Mutating a nanobody against a DUF3857 protein

The target is a DUF3857 domain-containing protein from Bacteroidota: MLKLILILLFGFPGLRTLAQSPDCAKFREGKFRIADTQAGVVTIAERKGMYQTESSEALKAVVRFRVTWQDNCSFTLRLDKVIRNENKIDFPANLEIRVKIIETKDNGYIQEVSSTLAPNTYRVEATRVN

The starting nanobody, numbered sequentially along its chain, is: QLQLVESGGGLVQAGGSLRLSCTASGSSPLMGWFRQGPGKEREFVAVISWRSGSTYYVDSVKGRFTISRDNAKNTLYLQMNSLKSEDTAVYYCAAPDWPSWTRFGYWGKGTRVTVSS

Here is the predicted structure of the unmutated complex.
């Protein structure tokens, strides 16, 4: 009788796919390389306090976003300041970027990203740099 | 949704030239070219800012390739000179879809360029 109950509990594959919440605290701040070179250019992101400053050598720009945390693993980015913009890129005025850390690794994390202008999510790895 | 259609690909001898075009169904603040060679991952080639006309190229094509645009026609160009066999690839036109300012999410279906020895 006990073996049959254990077999039935083992038969719920949906519960086995639920991961524990990632340990996002160690990535709340830091400097990260985001390299989706198949669909973009390399971004260096530095998150400190209420700000995330992003730079791209390819686009010759440095942009600071204000960070607002919704929970330990989710935050939004809203444009705060364009620090450098040699290519005169027109940043959308109403852009809000949503980030959810869905997996953590020793030296990085996987994030899901969407925005108010691009609701489809994509996944990209961020790797801590020094 | 932004629609992108490439044209101008073909077979060309090494040292030759080709001009690629990409027609967009609307405006975008930024457009670029990517390419995918046989058995390789897709890679960045060049980008142009639509308002300023400022450009950036991957080092392997600097001095050989020129990205340009015609704002009135919503058309992007890639002039490819001094072609090498390693330039053989499917070339894609791309534009940002803005979950990230450094990511391109609108893509054409590509145009094939083959550079023969």
């Amino acid at each position: 009788m006990l073996k049959l109950i254990l077999i039935l509990l083992f038969g719920f594959p949906g519960l086995r796919t639920l991961a524990q919440s990632p340990d996002c605290a160690k990535f709340r701040e830091g400097k990260f390389r985001i390299a989706d070179t198949q669909a973009g250019v390399v971004t260096i992101a530095e998150r400190k306090g209420m700000y995330q400053t992003e730079s791209s050598e390819a686009l010759k720009a440095v942009v600071r976003f204000r960070v607002t945390w919704q929970d330990n693993c989710s935050f939004t980015l809203r444009l705060d300041k364009v620090i450098r913009n040699e290519n005169k890129i027109d940043f959308p005025a109403n852009l809000e970027i949503r980030v959810k850390i869905i997996e953590t690794k020793d030296n990085g994390y996987i994030q899901e990203v969407s925005s108010t202008l691009a609701p489809n999510t994509y996944r990209v790895e961020a790797t801590r740099v020094n | 949704q932004l629609q992108l259609v490439e044209s101008g690909g073909g077979l060309v001898q090494a040292g030759g030239s080709l001009r690629l075009s990409c027609t967009a169904s609307g405006s975008s603040p930024l457009m670029g070219w990517f390419r995918q060679g046989p058995g390789k991952e897709r890679e960045f080639v060049a980008v142009i800012s639509w308002r300023s006309g400022s450009t950036y190229y991957v080092d392997s094509v600097k001095g050989r390739f020129t990205i340009s645009r015609d704002n009135a026609k919503n058309t992007l160009y890639l002039q490819m000179n001094s072609l090498k066999s390693e330039d053989t690839a499917v070339y894609y036109c791309a534009a940002p879809d803005w979950p990230s300012w450094t990511r391109f999410g609108y893509w054409g279906k590509g145009t094939r360029v083959t550079v023969s020895s």

All structures and binding outcomes here are predictions from a modelled interface, not measurements.

We first evaluate P29->Y + R51->S + S52->G, and this binder is predicted to bind far more weakly than the starting design, our initial reference. R51 gives up a salt bridge to target D90, and S52 its contacts with target N87 and K88. Position 29 only grazes the target either way. Farther off, binder W98 loses a backbone hydrogen bond to target S115, so the damage may extend beyond the mutated sites.

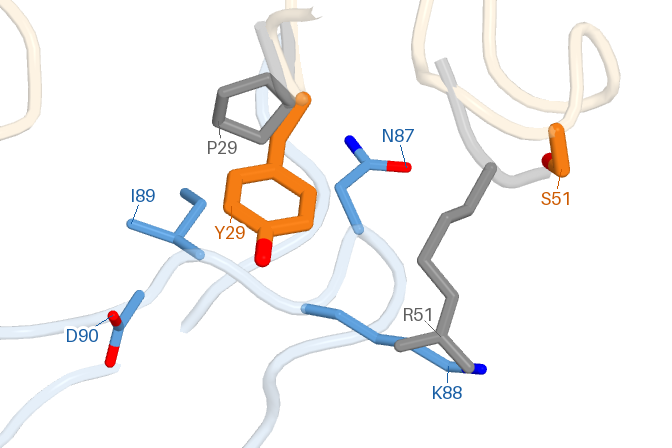
P29->Y and R51->S near target N87, K88 and D90, with the old binder laid onto the new pose, old side chains gray, new ones orange and target residues blue. The close-ups each come from a single predicted structure, whose polar contacts are dashed; the description keeps to bonds found in a majority of the models.

In silico, the affinity of R51->S + S52->R + S54->N falls far below the reference. The original residues all meet the target's N87 to D90 loop. The variant cannot be placed reliably, so its contacts offer no explanation.

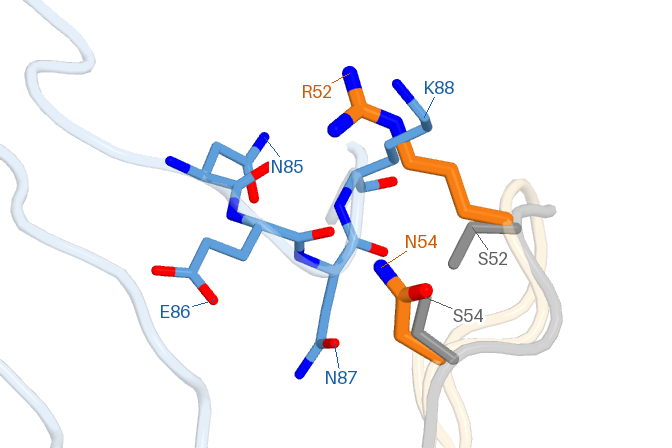
S54->N and S52->R near target N85 to K88, with the variant laid onto the earlier design's pose.

The predicted verdict on W98->F is greatly reduced binding. The tryptophan lies against target P92, L95 and L117, its backbone bonded to target S115. With phenylalanine there is no dependable pose; presumably the smaller ring covers too little of this hydrophobic patch.

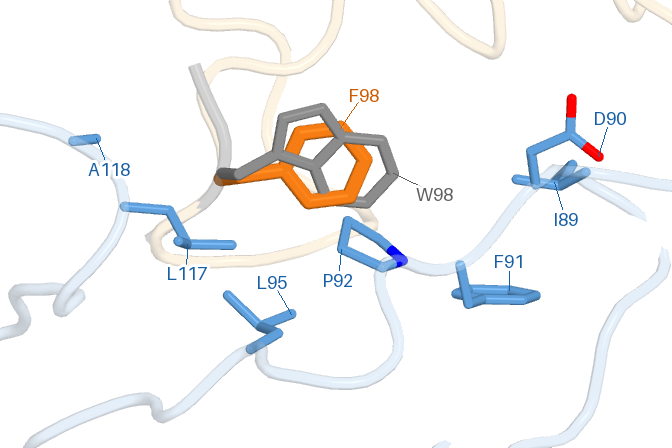
W98->F beside target P92, L95 and L117.

Next comes R51->S alone, which is predicted to bind about as strongly as the reference. Serine trades the salt bridge with target D90 for a hydrogen bond to the backbone of target N87, while binder S54 finds target K60. The bridge thus seems dispensable, and its loss alone cannot explain the first two rounds. R51 stays.

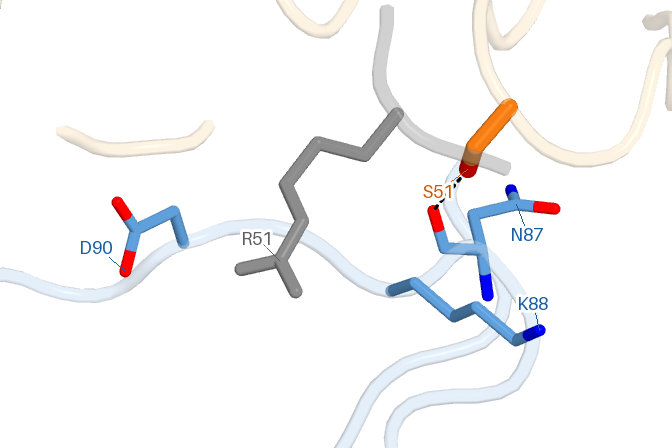
R51->S beside target N87, K88 and D90.

With P99->V, computed affinity improves over the reference. Both residues touch target V113, S114 and Y122, and valine actually drops proline's contact with target A118. Elsewhere, binder T102 gains packing against target T43, while W98 leaves target L95. These exchanges do not clearly explain the gain, though valine may suit the target's strand surface while freeing the binder's backbone from the proline ring. This variant becomes the reference.

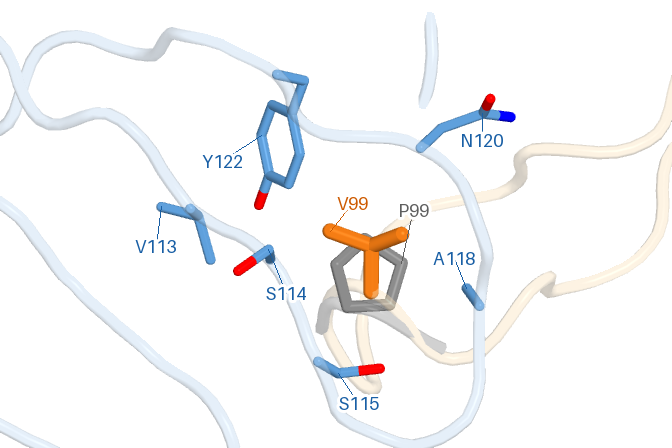
P99->V beside target V113, S114, A118 and Y122.

For W101->R, the modelled verdict is much weaker binding. W101 hydrogen-bonds to target E54 and nestles among target residues including L59, A61, V63, F65 and F91. The arginine variant has no convincing pose. Although it could in principle pair with the glutamate, burying a charge in such greasy surroundings probably costs too much.

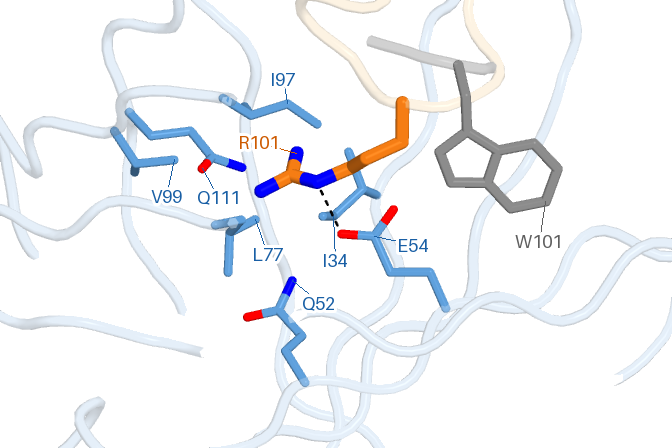
W101->R with target I34, E54, L77 and I97.

Evaluating S54->N + P96->L + V99->P gives a binder expected to be far weaker than the reference. Position 54 shifts from target N87 to K88, and neighbouring binder S52 loses its hold on both. Position 96 makes no lasting contact before or after. Proline keeps valine's packing partners but undoes the earlier favourable mutation, and the three effects cannot be separated.

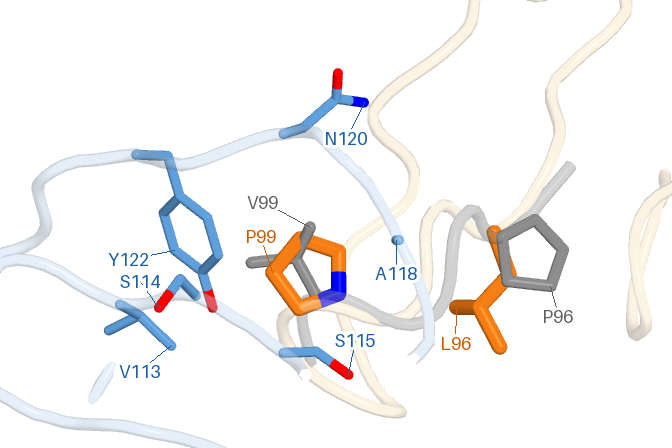
V99->P and P96->L, with target V113, S114 and Y122.

The computed affinity of L30->V + Y56->V + V99->Y declines relative to the reference. The shorter V30 loses leucine's packing against target L59 and I89, and position 56 moves from target A58 to N87. Y99 reaches more of the target and hydrogen-bonds to its N120 backbone, but added contacts at one site clearly do not guarantee a better design.

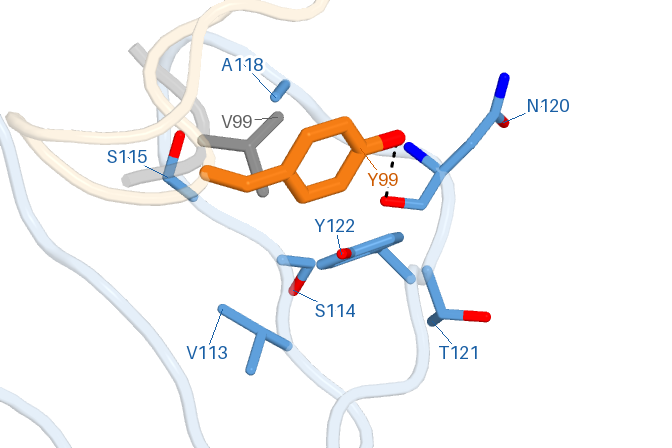
V99->Y beside target V113, N120, T121 and Y122.

The prediction for L30->Y + Y56->F + R103->L is greatly improved binding. Y30 keeps the contacts with target L59 and I89, while F56 extends from target A58 to E57 as well. L103 stays against target Y122 but gives up arginine's salt bridge to target D36. Binder F44 also gains a backbone hydrogen bond with target T37, and S49 and S52 switch from the backbone of target N87 to its side chain. Better nonpolar packing may outweigh the lost charge pair, though no single mutation can take the credit. All three join V99 in the new reference.

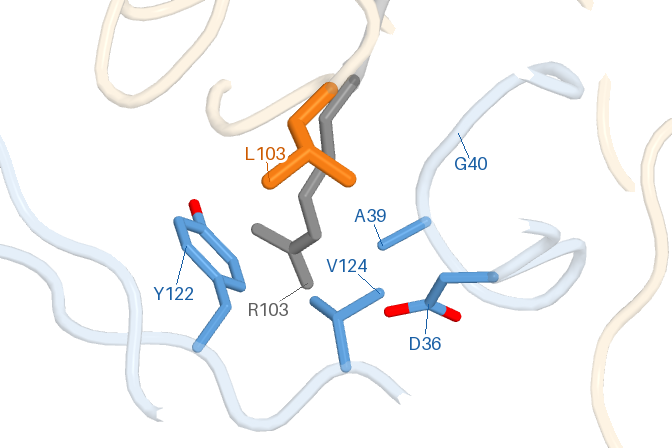
R103->L beside target D36, A39 and Y122.

We then evaluate Y30->K + F56->S + D97->S, predicted to bind far more weakly than this reference. Two aromatic packing residues disappear, along with an aspartate that hydrogen-bonds to target N120 and Y122. Any of these losses could matter, and there is no trustworthy pose to distinguish them.

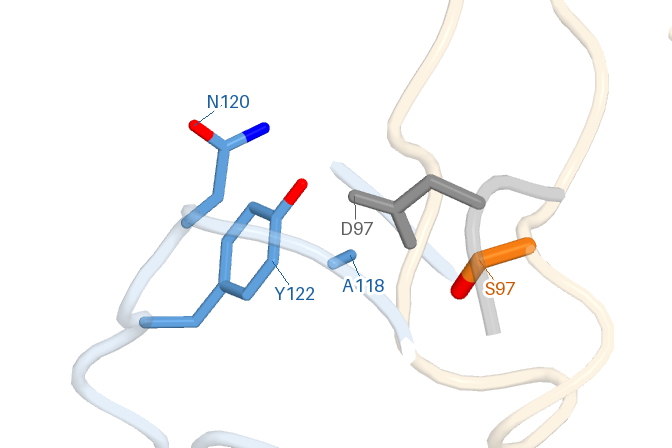
D97->S near target A118, N120 and Y122, with the variant laid onto the earlier design's pose.

In silico, Y30->R + F56->Y + V99->A sharply lowers affinity relative to the reference. Each site loses something: R30 no longer touches target I89, Y56 leaves target E57, and A99 retains only target Y122. Framework contacts with target T37 and Q38 go too, suggesting a general loosening.

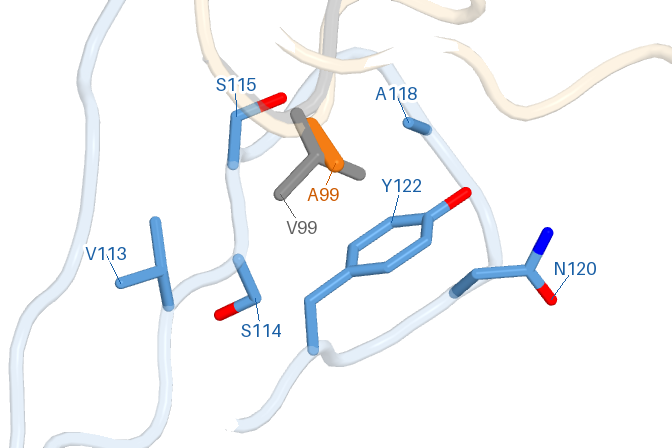
V99->A beside target V113, S114, N120 and Y122.

The computed verdict on V99->P alone is reduced binding. Proline keeps target S114 and Y122 but loses V113 and N120. Valine is therefore preferred in two different backgrounds, here plausibly because it covers more of this surface.

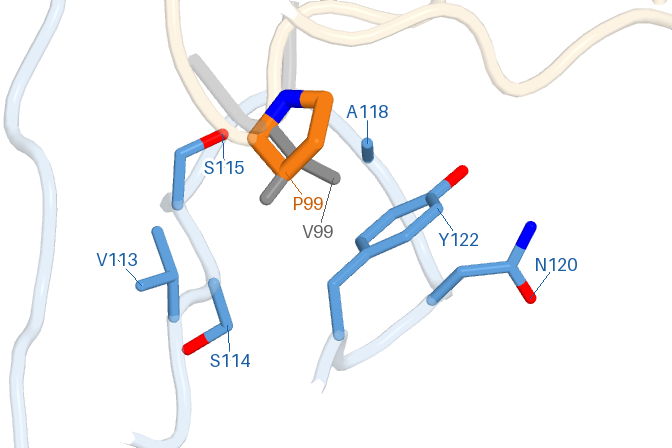
V99->P beside target V113, S114, N120 and Y122.

The next round evaluates Y30->H + S49->D + S54->A, predicted to bind more weakly than the reference. H30 holds target L59 but not I89. D49 still touches target N87 without serine's hydrogen bond, and A54 lacks the hydroxyl that bonded to target K60. Several modest losses probably add up.

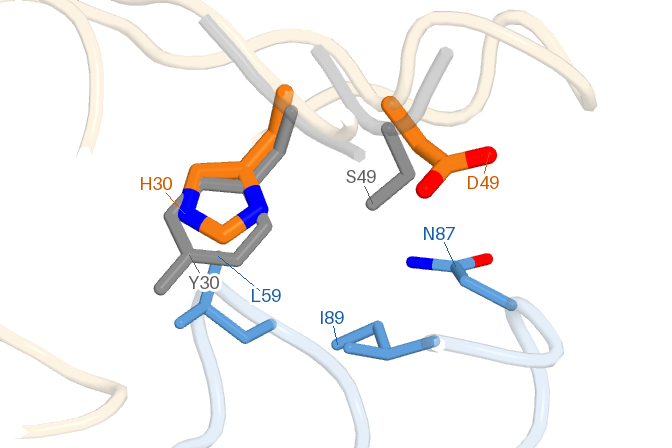
S49->D and Y30->H beside target L59, N87 and I89.

For F56->Y + W98->Y + L103->Q, modelled affinity declines against the reference. Y98 retains target P92 and L117 and bonds to the backbone of target D90, but loses target F91. Positions 56 and 103 keep their partners while becoming more polar. Poorer hydrophobic packing is a reasonable reading, though no one site is isolated.

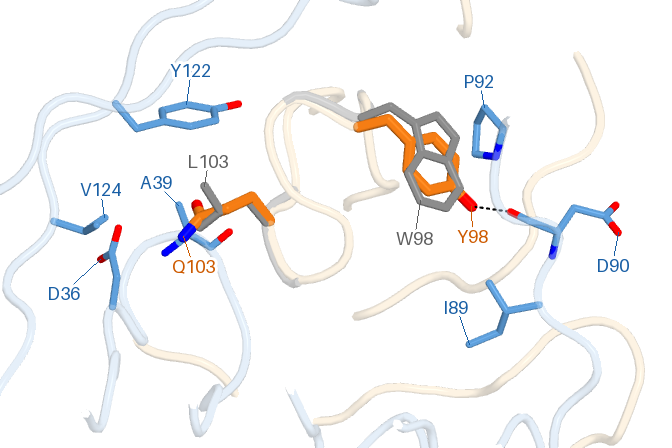
W98->Y and L103->Q with target D90, P92 and Y122.

The predicted verdict on F104->M is essentially unchanged binding. Packing against target G40 is lost, as are the contacts of binder Y30 with target I89 and of T102 with the surface of target T43. The backbone hydrogen bond to target A39 survives, suggesting that the main chain matters more here than the ring. The reference keeps F104.

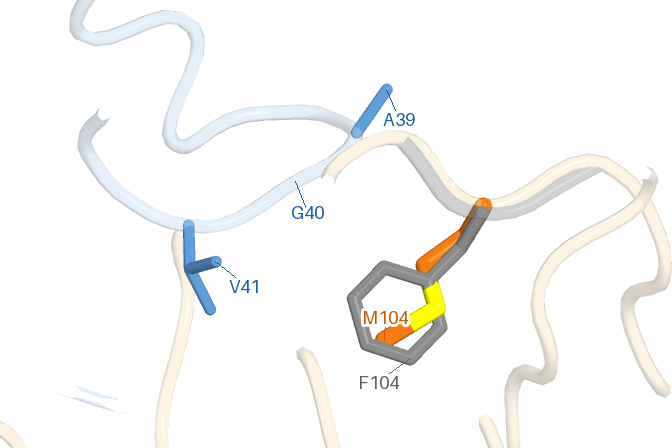
F104->M beside target A39, G40 and V41.

Evaluated alone, V99->Y is expected to bind more weakly than the reference. Tyrosine now touches only target Y122, losing V113, S114 and N120, and binder D97 loses its hydrogen bond to target Y122. The ring is probably too bulky to fit without disturbing its neighbours.

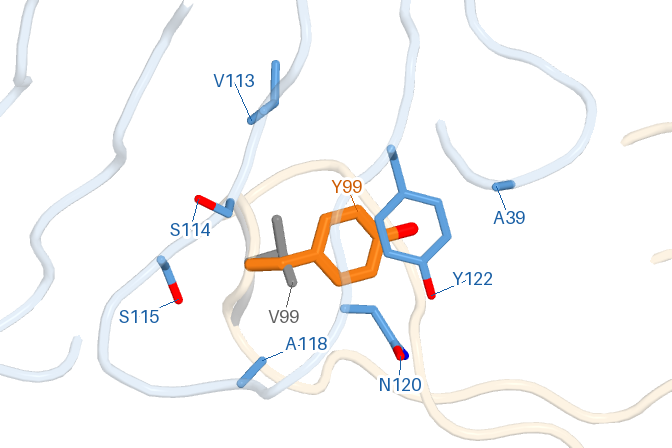
V99->Y beside target V113, S114, N120 and Y122.

The best design carries L30->Y + Y56->F + P99->V + R103->L. Its interface is confidently modelled, and it is predicted to bind far better than the start.

Its sequence is: QLQLVESGGGLVQAGGSLRLSCTASGSSPYMGWFRQGPGKEREFVAVISWRSGSTFYVDSVKGRFTISRDNAKNTLYLQMNSLKSEDTAVYYCAAPDWVSWTLFGYWGKGTRVTVSS

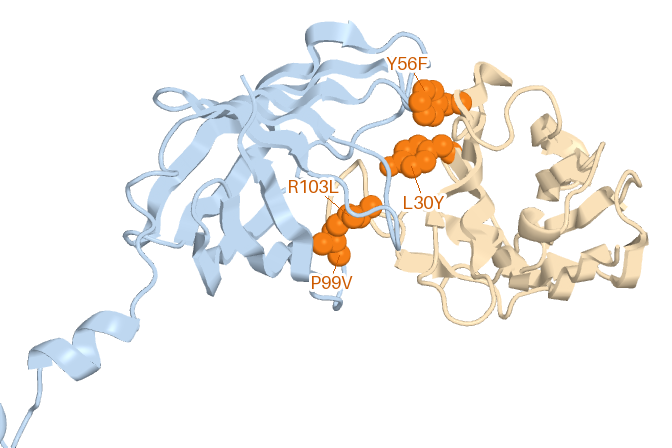
The final complex, with the target pale blue, the binder pale orange and side chains that differ from the start as orange spheres.

The predictions favour a binder anchored by two tryptophans: W101 in the largely hydrophobic site around target L59, V63, F65 and F91, bonded to target E54, and W98 against target P92 and L117. Between them, position 99 does best with a compact, branched valine against target V113 and Y122. Aromatic Y30 over target L59 and I89, F56 by target E57 and A58, and aliphatic L103 on target Y122 are favoured as a set.

Around that core, the models favour keeping the binder's serines at 49, 52 and 54 by target N87 and K60, and D97 by target N120 and Y122, although these change only in combinations. Backbone bonds from binder F44, T102 and F104 hold the target's T37 to V41 loop. Salt bridges to target D90 and D36 appear optional, and binder position 104 tolerates methionine. The changes to avoid are a positive charge at 101, a smaller ring at 98, proline or tyrosine at 99, and probably alanine at 99 or charged residues at 30.